Interviewer: Which surface of the target does the binder cover?

Designer: A broad patch of helices, loops and a short stretch of strand, mixing aromatic and charged side chains. The target is a barstar (barnase inhibitor) domain-containing protein from Streptomycetaceae. Every structure and binding outcome here is computed, not measured.

Interviewer: The target sequence is: MTADFPRELVDKLSRAGFKFLEVVETRDDLVPYLVARYATYLQAEDGRWDVVIKHDEPNLGARFNAEWERAAQECGLFSTTSDGRREFLLGLDILTDVSNEEDEEDSHSYRWVRVQLCDEWDVAGAGCASGLFGAGENNPSFAATSLNGDVVMVAGYWQVGIGFTVASHPERIATLREHAKRIASYDHVEPAQWQWAERWLSQCQGR

The starting minibinder, 72 residues long, is: MTQEEFIDKMFDAQDELEEAVENGMSAKEAYEMIKKYKKEYKKHLKGQPDSFKRIRYRFISDAYAFVDFHLP

Co-folded model of the target and the binder:
Amino acid sequence: MTADFPRELVDKLSRAGFKFLEVVETRDDLVPYLVARYATYLQAEDGRWDVVIKHDEPNLGARFNAEWERAAQECGLFSTTSDGRREFLLGLDILTDVSNEEDEEDSHSYRWVRVQLCDEWDVAGAGCASGLFGAGENNPSFAATSLNGDVVMVAGYWQVGIGFTVASHPERIATLREHAKRIASYDHVEPAQWQWAERWLSQCQGR
Amino acid sequence: MTQEEFIDKMFDAQDELEEAVENGMSAKEAYEMIKKYKKEYKKHLKGQPDSFKRIRYRFISDAYAFVDFHLP
Repeated sequence: MTADFPRELVDKLSRAGFKFLEVVETRDDLVPYLVARYATYLQAEDGRWDVVIKHDEPNLGARFNAEWERAAQECGLFSTTSDGRREFLLGLDILTDVSNEEDEEDSHSYRWVRVQLCDEWDVAGAGCASGLFGAGENNPSFAATSLNGDVVMVAGYWQVGIGFTVASHPERIATLREHAKRIASYDHVEPAQWQWAERWLSQCQGR
Repeated sequence: MTQEEFIDKMFDAQDELEEAVENGMSAKEAYEMIKKYKKEYKKHLKGQPDSFKRIRYRFISDAYAFVDFHLP
């Protein structure tokens, strides 16, 4: 329900120009969040490509926003509604026991969240400053996928600049499938996350 | 502590981890290093906007991804 998604996250999305629509079900045909985020480790032979904007570029945030919008449209990250609104899935950690007092750890719930771009939006500025798209202004760190999971994008902050990596059809990328197989062996990954990866792998094998 | 100072500390921790892994740290040791940073930086969240918590989680998530990818 709406009680499962914090109102403050909805408000932060809205201030960045993104309308929260839903927390998406963990579907067998949808690339798992933890698999998608490894796209930035792919090789060029896996079909990855990058956009990088050097740290010293004038208007760095505006340049990032413009390059992101163009690339997202061109690579198929955006699904367009009949009335022209653009939608995609943003990867978020929806902590089940957030609290303040506990040692935080373990209850990570990485989910895809369907969002829609409003008329005015700002990923590099308000989005990154909010912690939903990154770690402060002009410091992007997020994973995104298209509504059908066919396009994956991972934005990052690197030594040479800020930018993002794109890969298509993650189910066809052997490196990502190998990571999905290893997820269950990682100390820090919760069962729901590796079970999602197992289901996804089964779907990949079926096609 | 300002948000910028917090981010700088998280970058310093990331650099330290990457150097340790490059110098032969095992995956088990690297995970313990990440858990140590996770605990150490939690105390900087007190009295800070929620964005600090989200920033910490993104850095921690990135650190785990680095270790998982580079140390099978």

What happens to predicted binding if we go with p.Tyr64Lys?

Designer: It improves. In binder helix 3, Tyr64 rests against target His188, whereas lysine forms a salt bridge with target Glu105. A positive charge probably suits that acidic stretch. This becomes the current lead, the design each step builds on and is compared with.

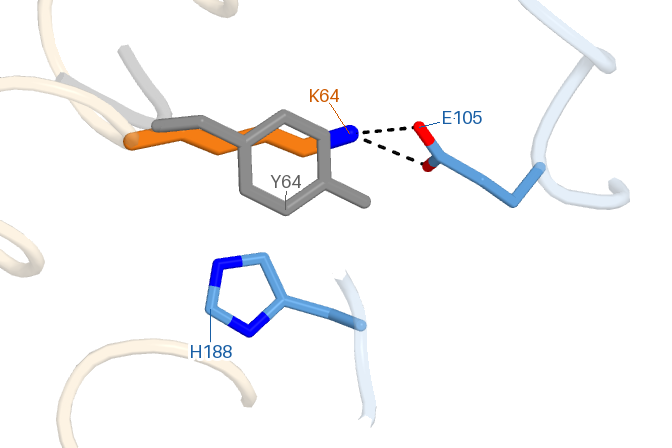
The p.Tyr64Lys site, with the old side chain gray, the new one orange, and target Glu105 and His188 blue. Throughout, dashed lines are the polar contacts of just the one model drawn; the text goes by what most predictions agree on, which may be fewer bonds.

Interviewer: Is modelled binding worse or better with p.Phe66Tyr?

Designer: Neither, so the current lead stays. Both rings at this helix 3 position lie against target Tyr41 and keep a backbone hydrogen bond to it. The added hydroxyl finds no target partner.

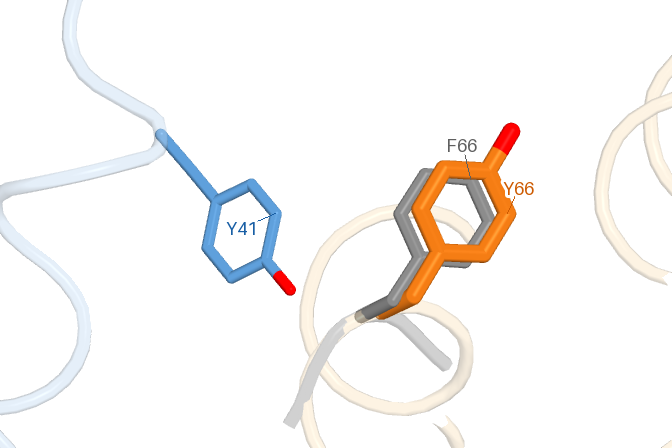
The p.Phe66Tyr site with target Tyr41.

Interviewer: Is the effect of p.Ala65Ser on predicted affinity positive, negative or null?

Designer: Essentially null, and it isn't kept. In helix 3, serine retains alanine's contact with target Tyr38 and adds Tyr41, while binder Tyr57 loses a hydrogen bond to target Asp93. The changes may cancel.

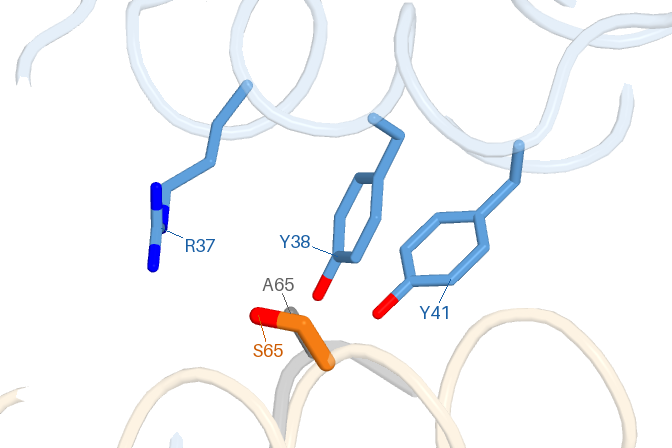
The p.Ala65Ser site with target Arg37, Tyr38 and Tyr41.

Interviewer: What happens if a step combines p.Phe11Asn, p.Arg58Asp and p.Ala65Asn?

Designer: Predicted binding gets far weaker. Phe11, in binder helix 1, nestles against target Tyr157, Trp158 and Gln159, while asparagine only grazes Gln159. In helix 3, Asp58 hydrogen-bonds to target Ser141, which arginine leans on, and Asn65 moves from target Tyr38 to Tyr41. Lost aromatic packing is a plausible cause, but this step can't separate the mutations.

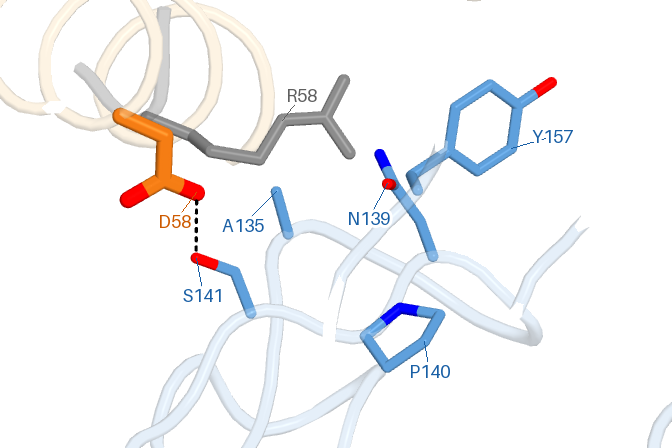
The p.Arg58Asp site with target Ala135, Asn139 and Ser141.

Interviewer: Is binding worse or better with p.Phe11Gln alone?

Designer: Far worse, by prediction. Glutamine keeps target Tyr157 but gives up Trp158 and Gln159, and binder Ile7 loses its hold on Tyr157. A flexible polar amide apparently can't replace a flat hydrophobic ring on this aromatic patch.

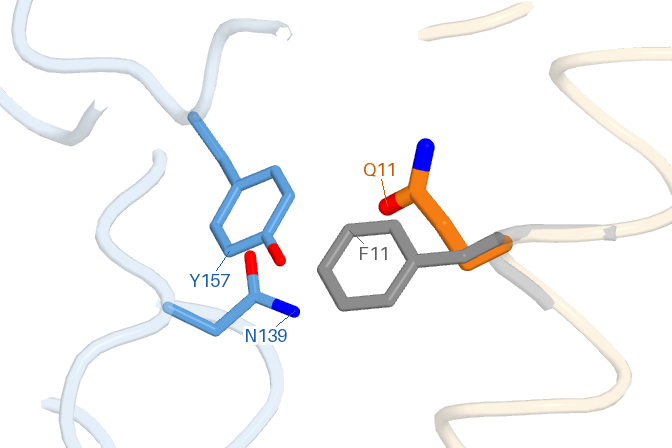
The p.Phe11Gln site with target Asn139 and Tyr157, the old binder overlaid on the new pose.

Interviewer: Do p.Lys42Arg, p.Arg54Thr and p.His70Val have a positive, negative or null effect?

Designer: Strongly negative for computed affinity. Binder position 42, in helix 2, switches from target Glu101 to Glu102. In helix 3, Thr54 keeps target Ala135 but loses arginine's contact with Gly131 and its hydrogen bond to the Ala129 backbone. Binder Val70 lacks histidine's contact with target Tyr41. The shorter side chains may simply not reach.

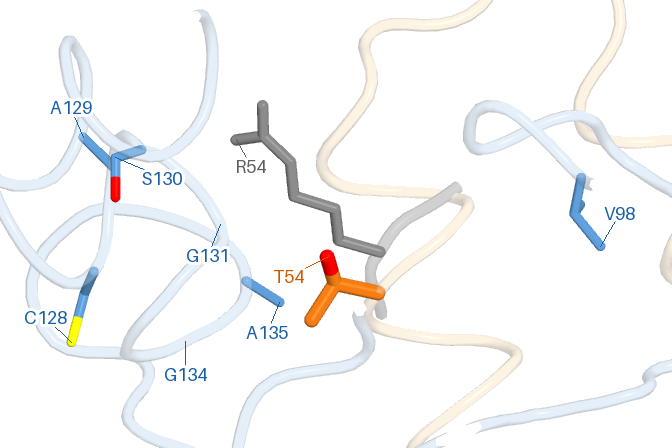
The p.Arg54Thr site with target Ala129, Gly131 and Ala135.

Interviewer: What happens with p.Tyr31Phe, p.Lys64Ala and p.His70Arg?

Designer: Binding is predicted to get far weaker. The binder can't be placed reliably, so its new contacts are unknown. Chemically, helix 2 loses the Tyr31 hydroxyl that can hydrogen-bond to target His188, and helix 3 loses the charge facing target Glu105 and the ring against target Tyr41. Any of these could matter.

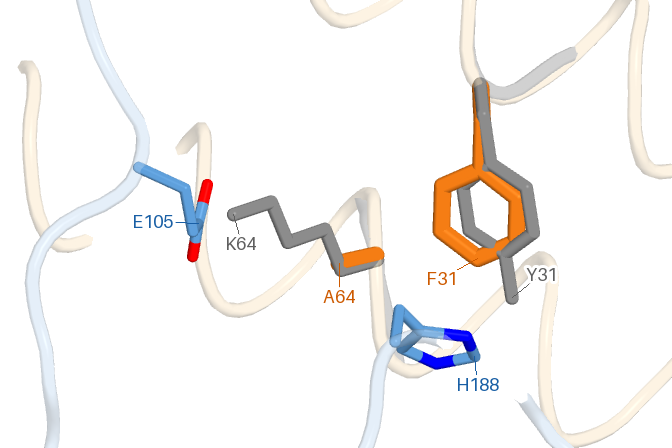
The p.Lys64Ala and p.Tyr31Phe sites with target Glu105 and His188, the variant overlaid on the earlier design's pose.

Interviewer: Is binding worse or better with p.Phe11Tyr, p.Ser51Thr and p.Lys64Arg?

Designer: Worse in the prediction, and the binder shifts. Its Tyr11 keeps target Tyr157 and hydrogen-bonds to Asn139, but leaves Trp158 and Gln159. In helix 3, position 51 goes from brushing target Ala135 to resting on Ser130, and Arg64 lacks the salt bridge to target Glu105. Even conservative mutations, taken together, can move a binder.

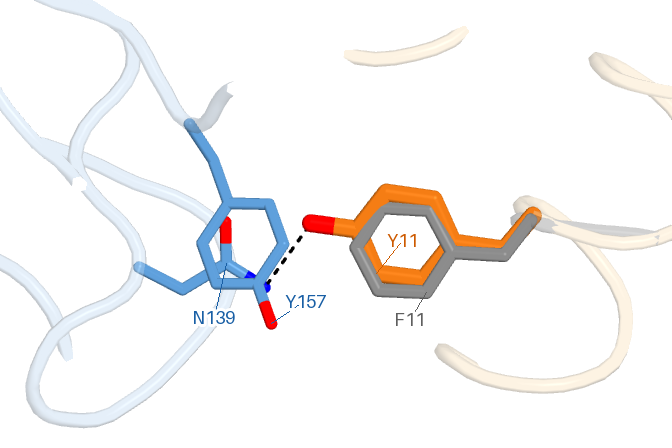
The p.Phe11Tyr site with target Asn139 and Tyr157, the old binder overlaid on the new pose.

Interviewer: Is the effect of p.Ser61Arg on expected affinity positive, negative or null?

Designer: Positive, and it joins the current lead. Ser61 in binder helix 3 hydrogen-bonds to target Arg37. Arginine lies along Arg37 and reaches further, making a salt bridge with target Asp93 and a hydrogen bond to Ser141. Those gains seem to outweigh the neighbouring like charge and the loss of binder Asp62's salt bridge with Arg37.

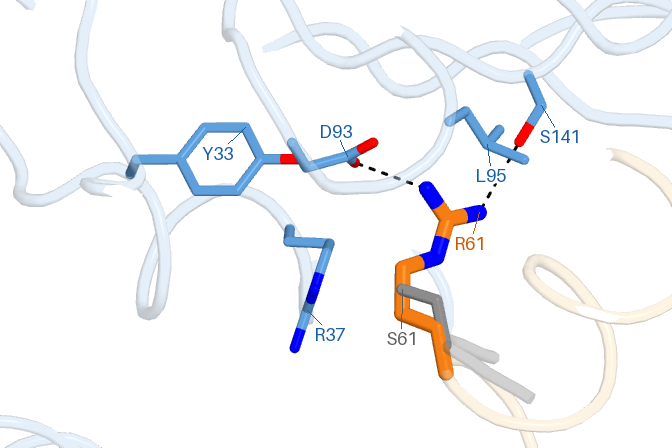
The p.Ser61Arg site with target Arg37, Asp93 and Ser141.

Interviewer: What happens to modelled binding with p.Ile7Leu?

Designer: Nothing really, so isoleucine stays. Either hydrophobic side chain in helix 1 meets target Tyr157. Elsewhere, binder lysines change partners along the target's acidic stretch without evident benefit.

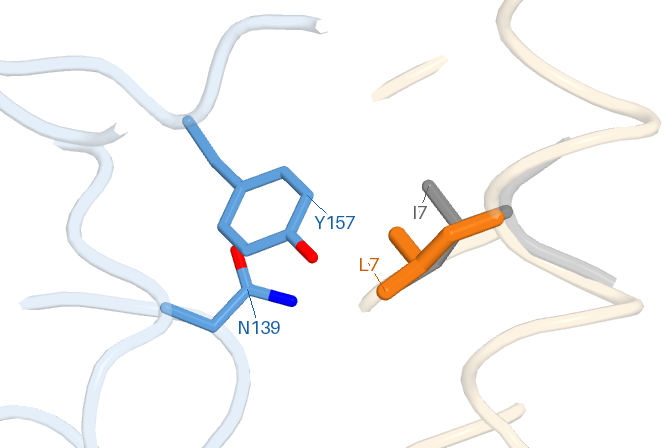
The p.Ile7Leu site with target Asn139 and Tyr157.

Interviewer: Is predicted binding worse or better with p.Tyr57Lys?

Designer: Neither, and the current lead stands. This helix 3 position trades packing against target Glu104 for hydrogen bonding to Thr96 and a salt bridge with Asp97. Binder Arg61 also pairs with Asp97 but loses its bond to target Ser141. New polar contacts may only repay what is given up.

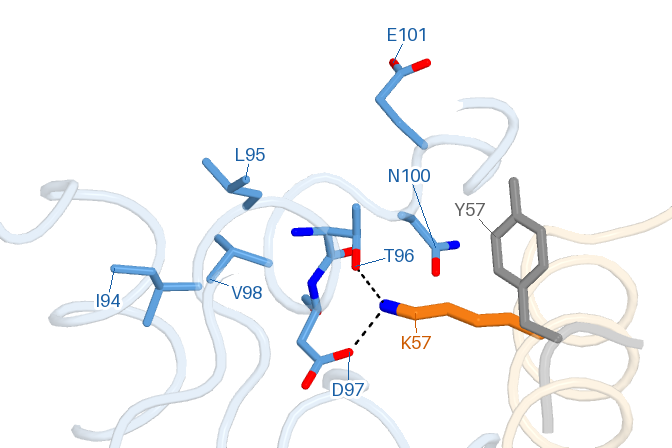
The p.Tyr57Lys site with target Thr96 and Asp97.

Interviewer: Is the combined effect of p.Lys9Glu, p.Ser51Asp and p.Ala65Ser positive, negative or null?

Designer: Positive for predicted affinity, and all three enter the current lead. Binder position 9, in helix 1, has no lasting target contact either way, and position 51 still only skims the surface near target Ala135. Binder Ser65 keeps target Tyr38, adds Tyr41 and hydrogen-bonds to Arg37. Binder Arg54 also gains target Leu95, and binder Lys64 pairs with target Asp106. Serine alone makes little difference in the earlier background, so no single mutation earns the credit.

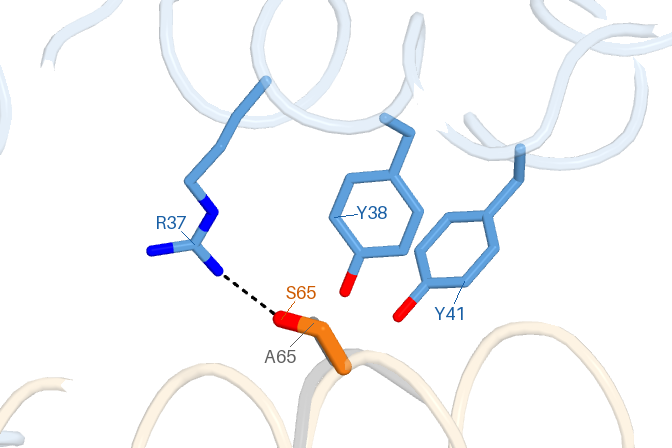
The p.Ala65Ser site with target Arg37, Tyr38 and Tyr41.

Interviewer: What happens if we go with p.His70Phe?

Designer: Computed binding gets weaker. Both rings, at the end of helix 3, touch target Tyr41, so the local contact doesn't explain it. Losses further off may contribute, including binder Arg54's hydrogen bond to the target Leu95 backbone.

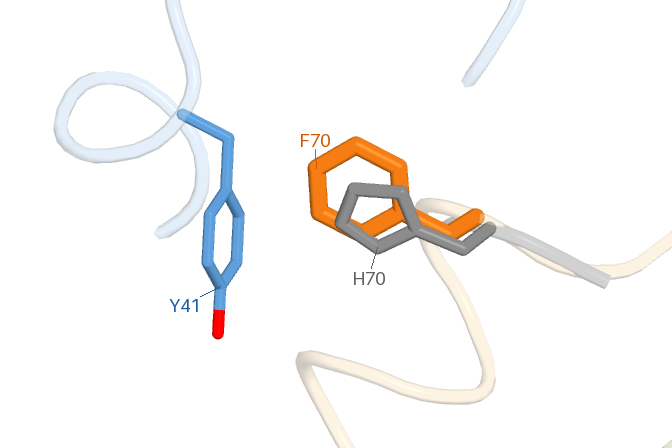
The p.His70Phe site with target Tyr41.

Interviewer: Is binding worse or better with p.Phe11Leu, p.Lys53Tyr and p.Phe69Ile?

Designer: Far worse as modelled, with a shifted pose. Binder Leu11 retains only Tyr157 on the target. In helix 3, position 53 leaves target Val98 for hydrogen bonds with Asp106 and His108, while Ile69 keeps target Tyr38, Tyr41 and His179 but loses Thr175 and the backbone bond with Arg182. Smaller aliphatic groups may fill the phenylalanine sites poorly, though no mutation is isolated here.

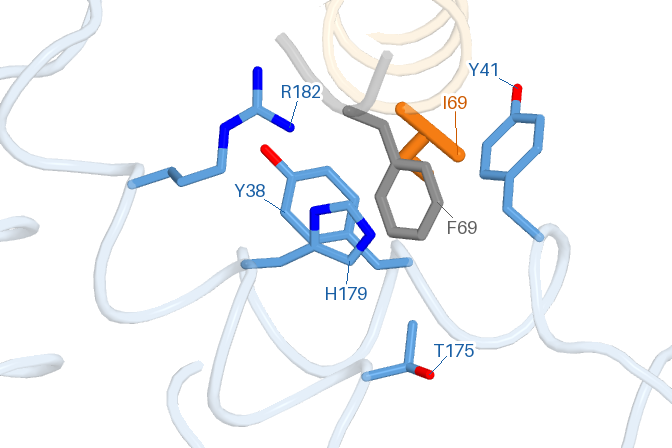
The p.Phe69Ile site with target Tyr38, Tyr41, Thr175, His179 and Arg182.

Interviewer: Are p.Ser26Asp, p.Arg58Asn and p.Lys64Arg together positive, negative or null?

Designer: Negative for expected affinity. Binder position 26, in a loop, has no stable target contact before or after. Binder Asn58 loses arginine's packing against target Leu95 and its hydrogen bond to Asn139. Binder Arg64 settles on target His188 instead of pairing with Asp106. Either loss could be responsible.

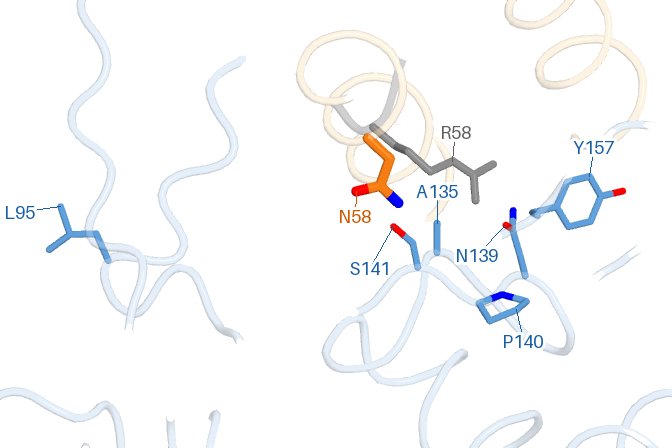
The p.Arg58Asn site with target Leu95, Ala135, Asn139 and Ser141.

Interviewer: What happens to predicted binding with p.Ala27Phe?

Designer: It gets weaker. Neither residue at this helix 2 position holds a target contact, so the effect is presumably indirect. The extra bulk may alter how the binder sits, since its Arg54 loses target Leu95 and its Tyr57 loses target Ile94.

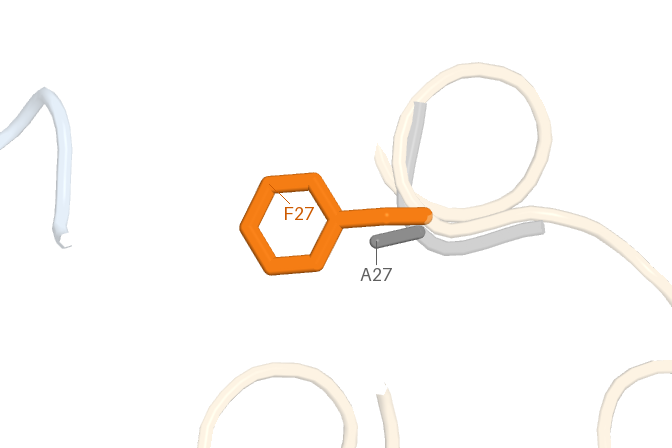
The p.Ala27Phe site, with no target residue near enough to draw.

Interviewer: Is modelled binding worse or better with p.Asp68Glu?

Designer: Worse. In helix 3, glutamate keeps aspartate's links to target Arg182, Tyr186 and His188, and even adds a hydrogen bond to Tyr38. Elsewhere, though, binder Lys38 and Lys42 lose their salt bridges with target Glu105 and Glu102, while other contacts form. The longer side chain may nudge the whole interface, but the contacts give no clear answer.

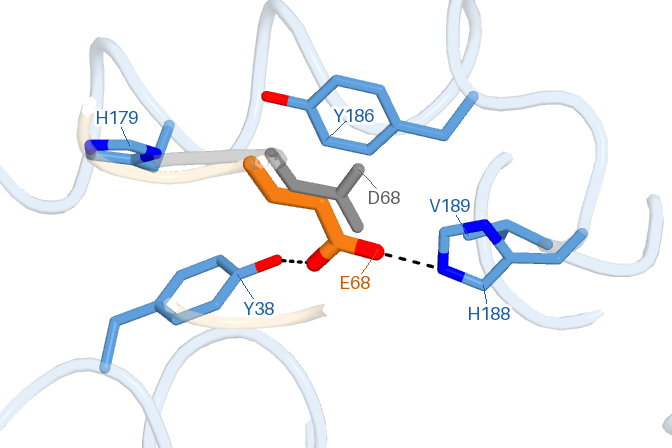
The p.Asp68Glu site with target Tyr38, Tyr186 and His188.

Interviewer: Is the effect of p.Glu4Lys, p.Ala27Phe and p.Phe66Tyr positive, negative or null?

Designer: Negative for computed affinity. Binder position 4, in helix 1, has no regular target partner either way. Binder Phe27 now reaches target Tyr186, and binder Tyr66 keeps the backbone bond with target Tyr41. The salt bridges to target Glu105 and Glu102 disappear again. Phe27 is a suspect, given its result alone.

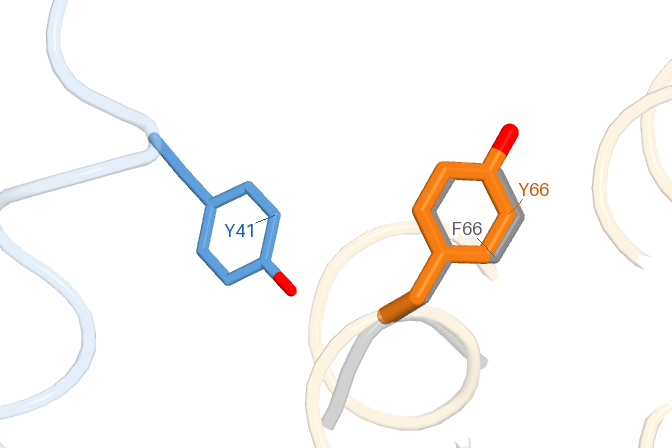
The p.Phe66Tyr site with target Tyr41.

Interviewer: Which design comes out best overall?

Designer: The one carrying p.Lys9Glu, p.Ser51Asp, p.Ser61Arg, p.Tyr64Lys and p.Ala65Ser. It is predicted to bind far better than the start, with a confidently modelled interface. Its sequence is: MTQEEFIDEMFDAQDELEEAVENGMSAKEAYEMIKKYKKEYKKHLKGQPDDFKRIRYRFIRDAKSFVDFHLP

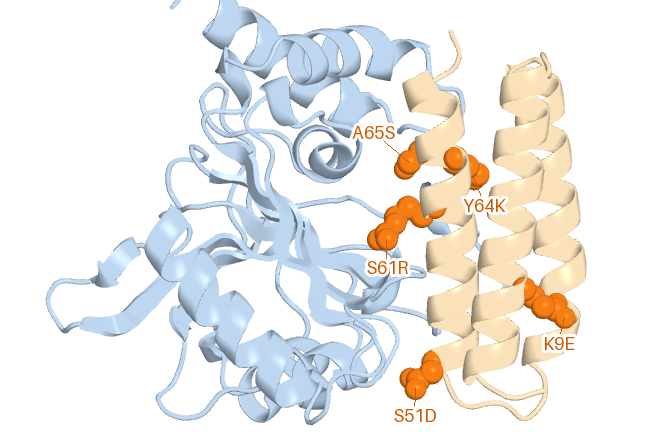
The whole final complex, with the target pale blue, the binder pale orange and the mutated side chains as orange spheres.

Interviewer: So what does this target want from a binder?

Designer: The predictions favor aromatic packing combined with well-placed positive charges, with helix 3 carrying most of the interface. Binder Phe11 covers target Tyr157, Trp158 and Gln159, helped by isoleucine or leucine at position 7. Binder Phe69 lies among target Tyr38, Tyr41, Thr175 and His179.

Among the charges, the clearest support is for binder Arg61, reaching target Asp93, and binder Lys64, facing target Glu105 and Asp106. The binder's long Arg54 and Arg58 reach target loops, and its Lys38 and Lys42 pair with target glutamates. The predictions also favor a small residue at binder position 65, aspartate at 68 and histidine at 70, while positions 57 and 66 tolerate some change.

They disfavor a polar amide at binder position 11 and a bulky ring at 27. Shortening binder Arg54, Arg58 or Phe69, or putting arginine at 64, also looks risky, although that evidence comes only from combined mutations.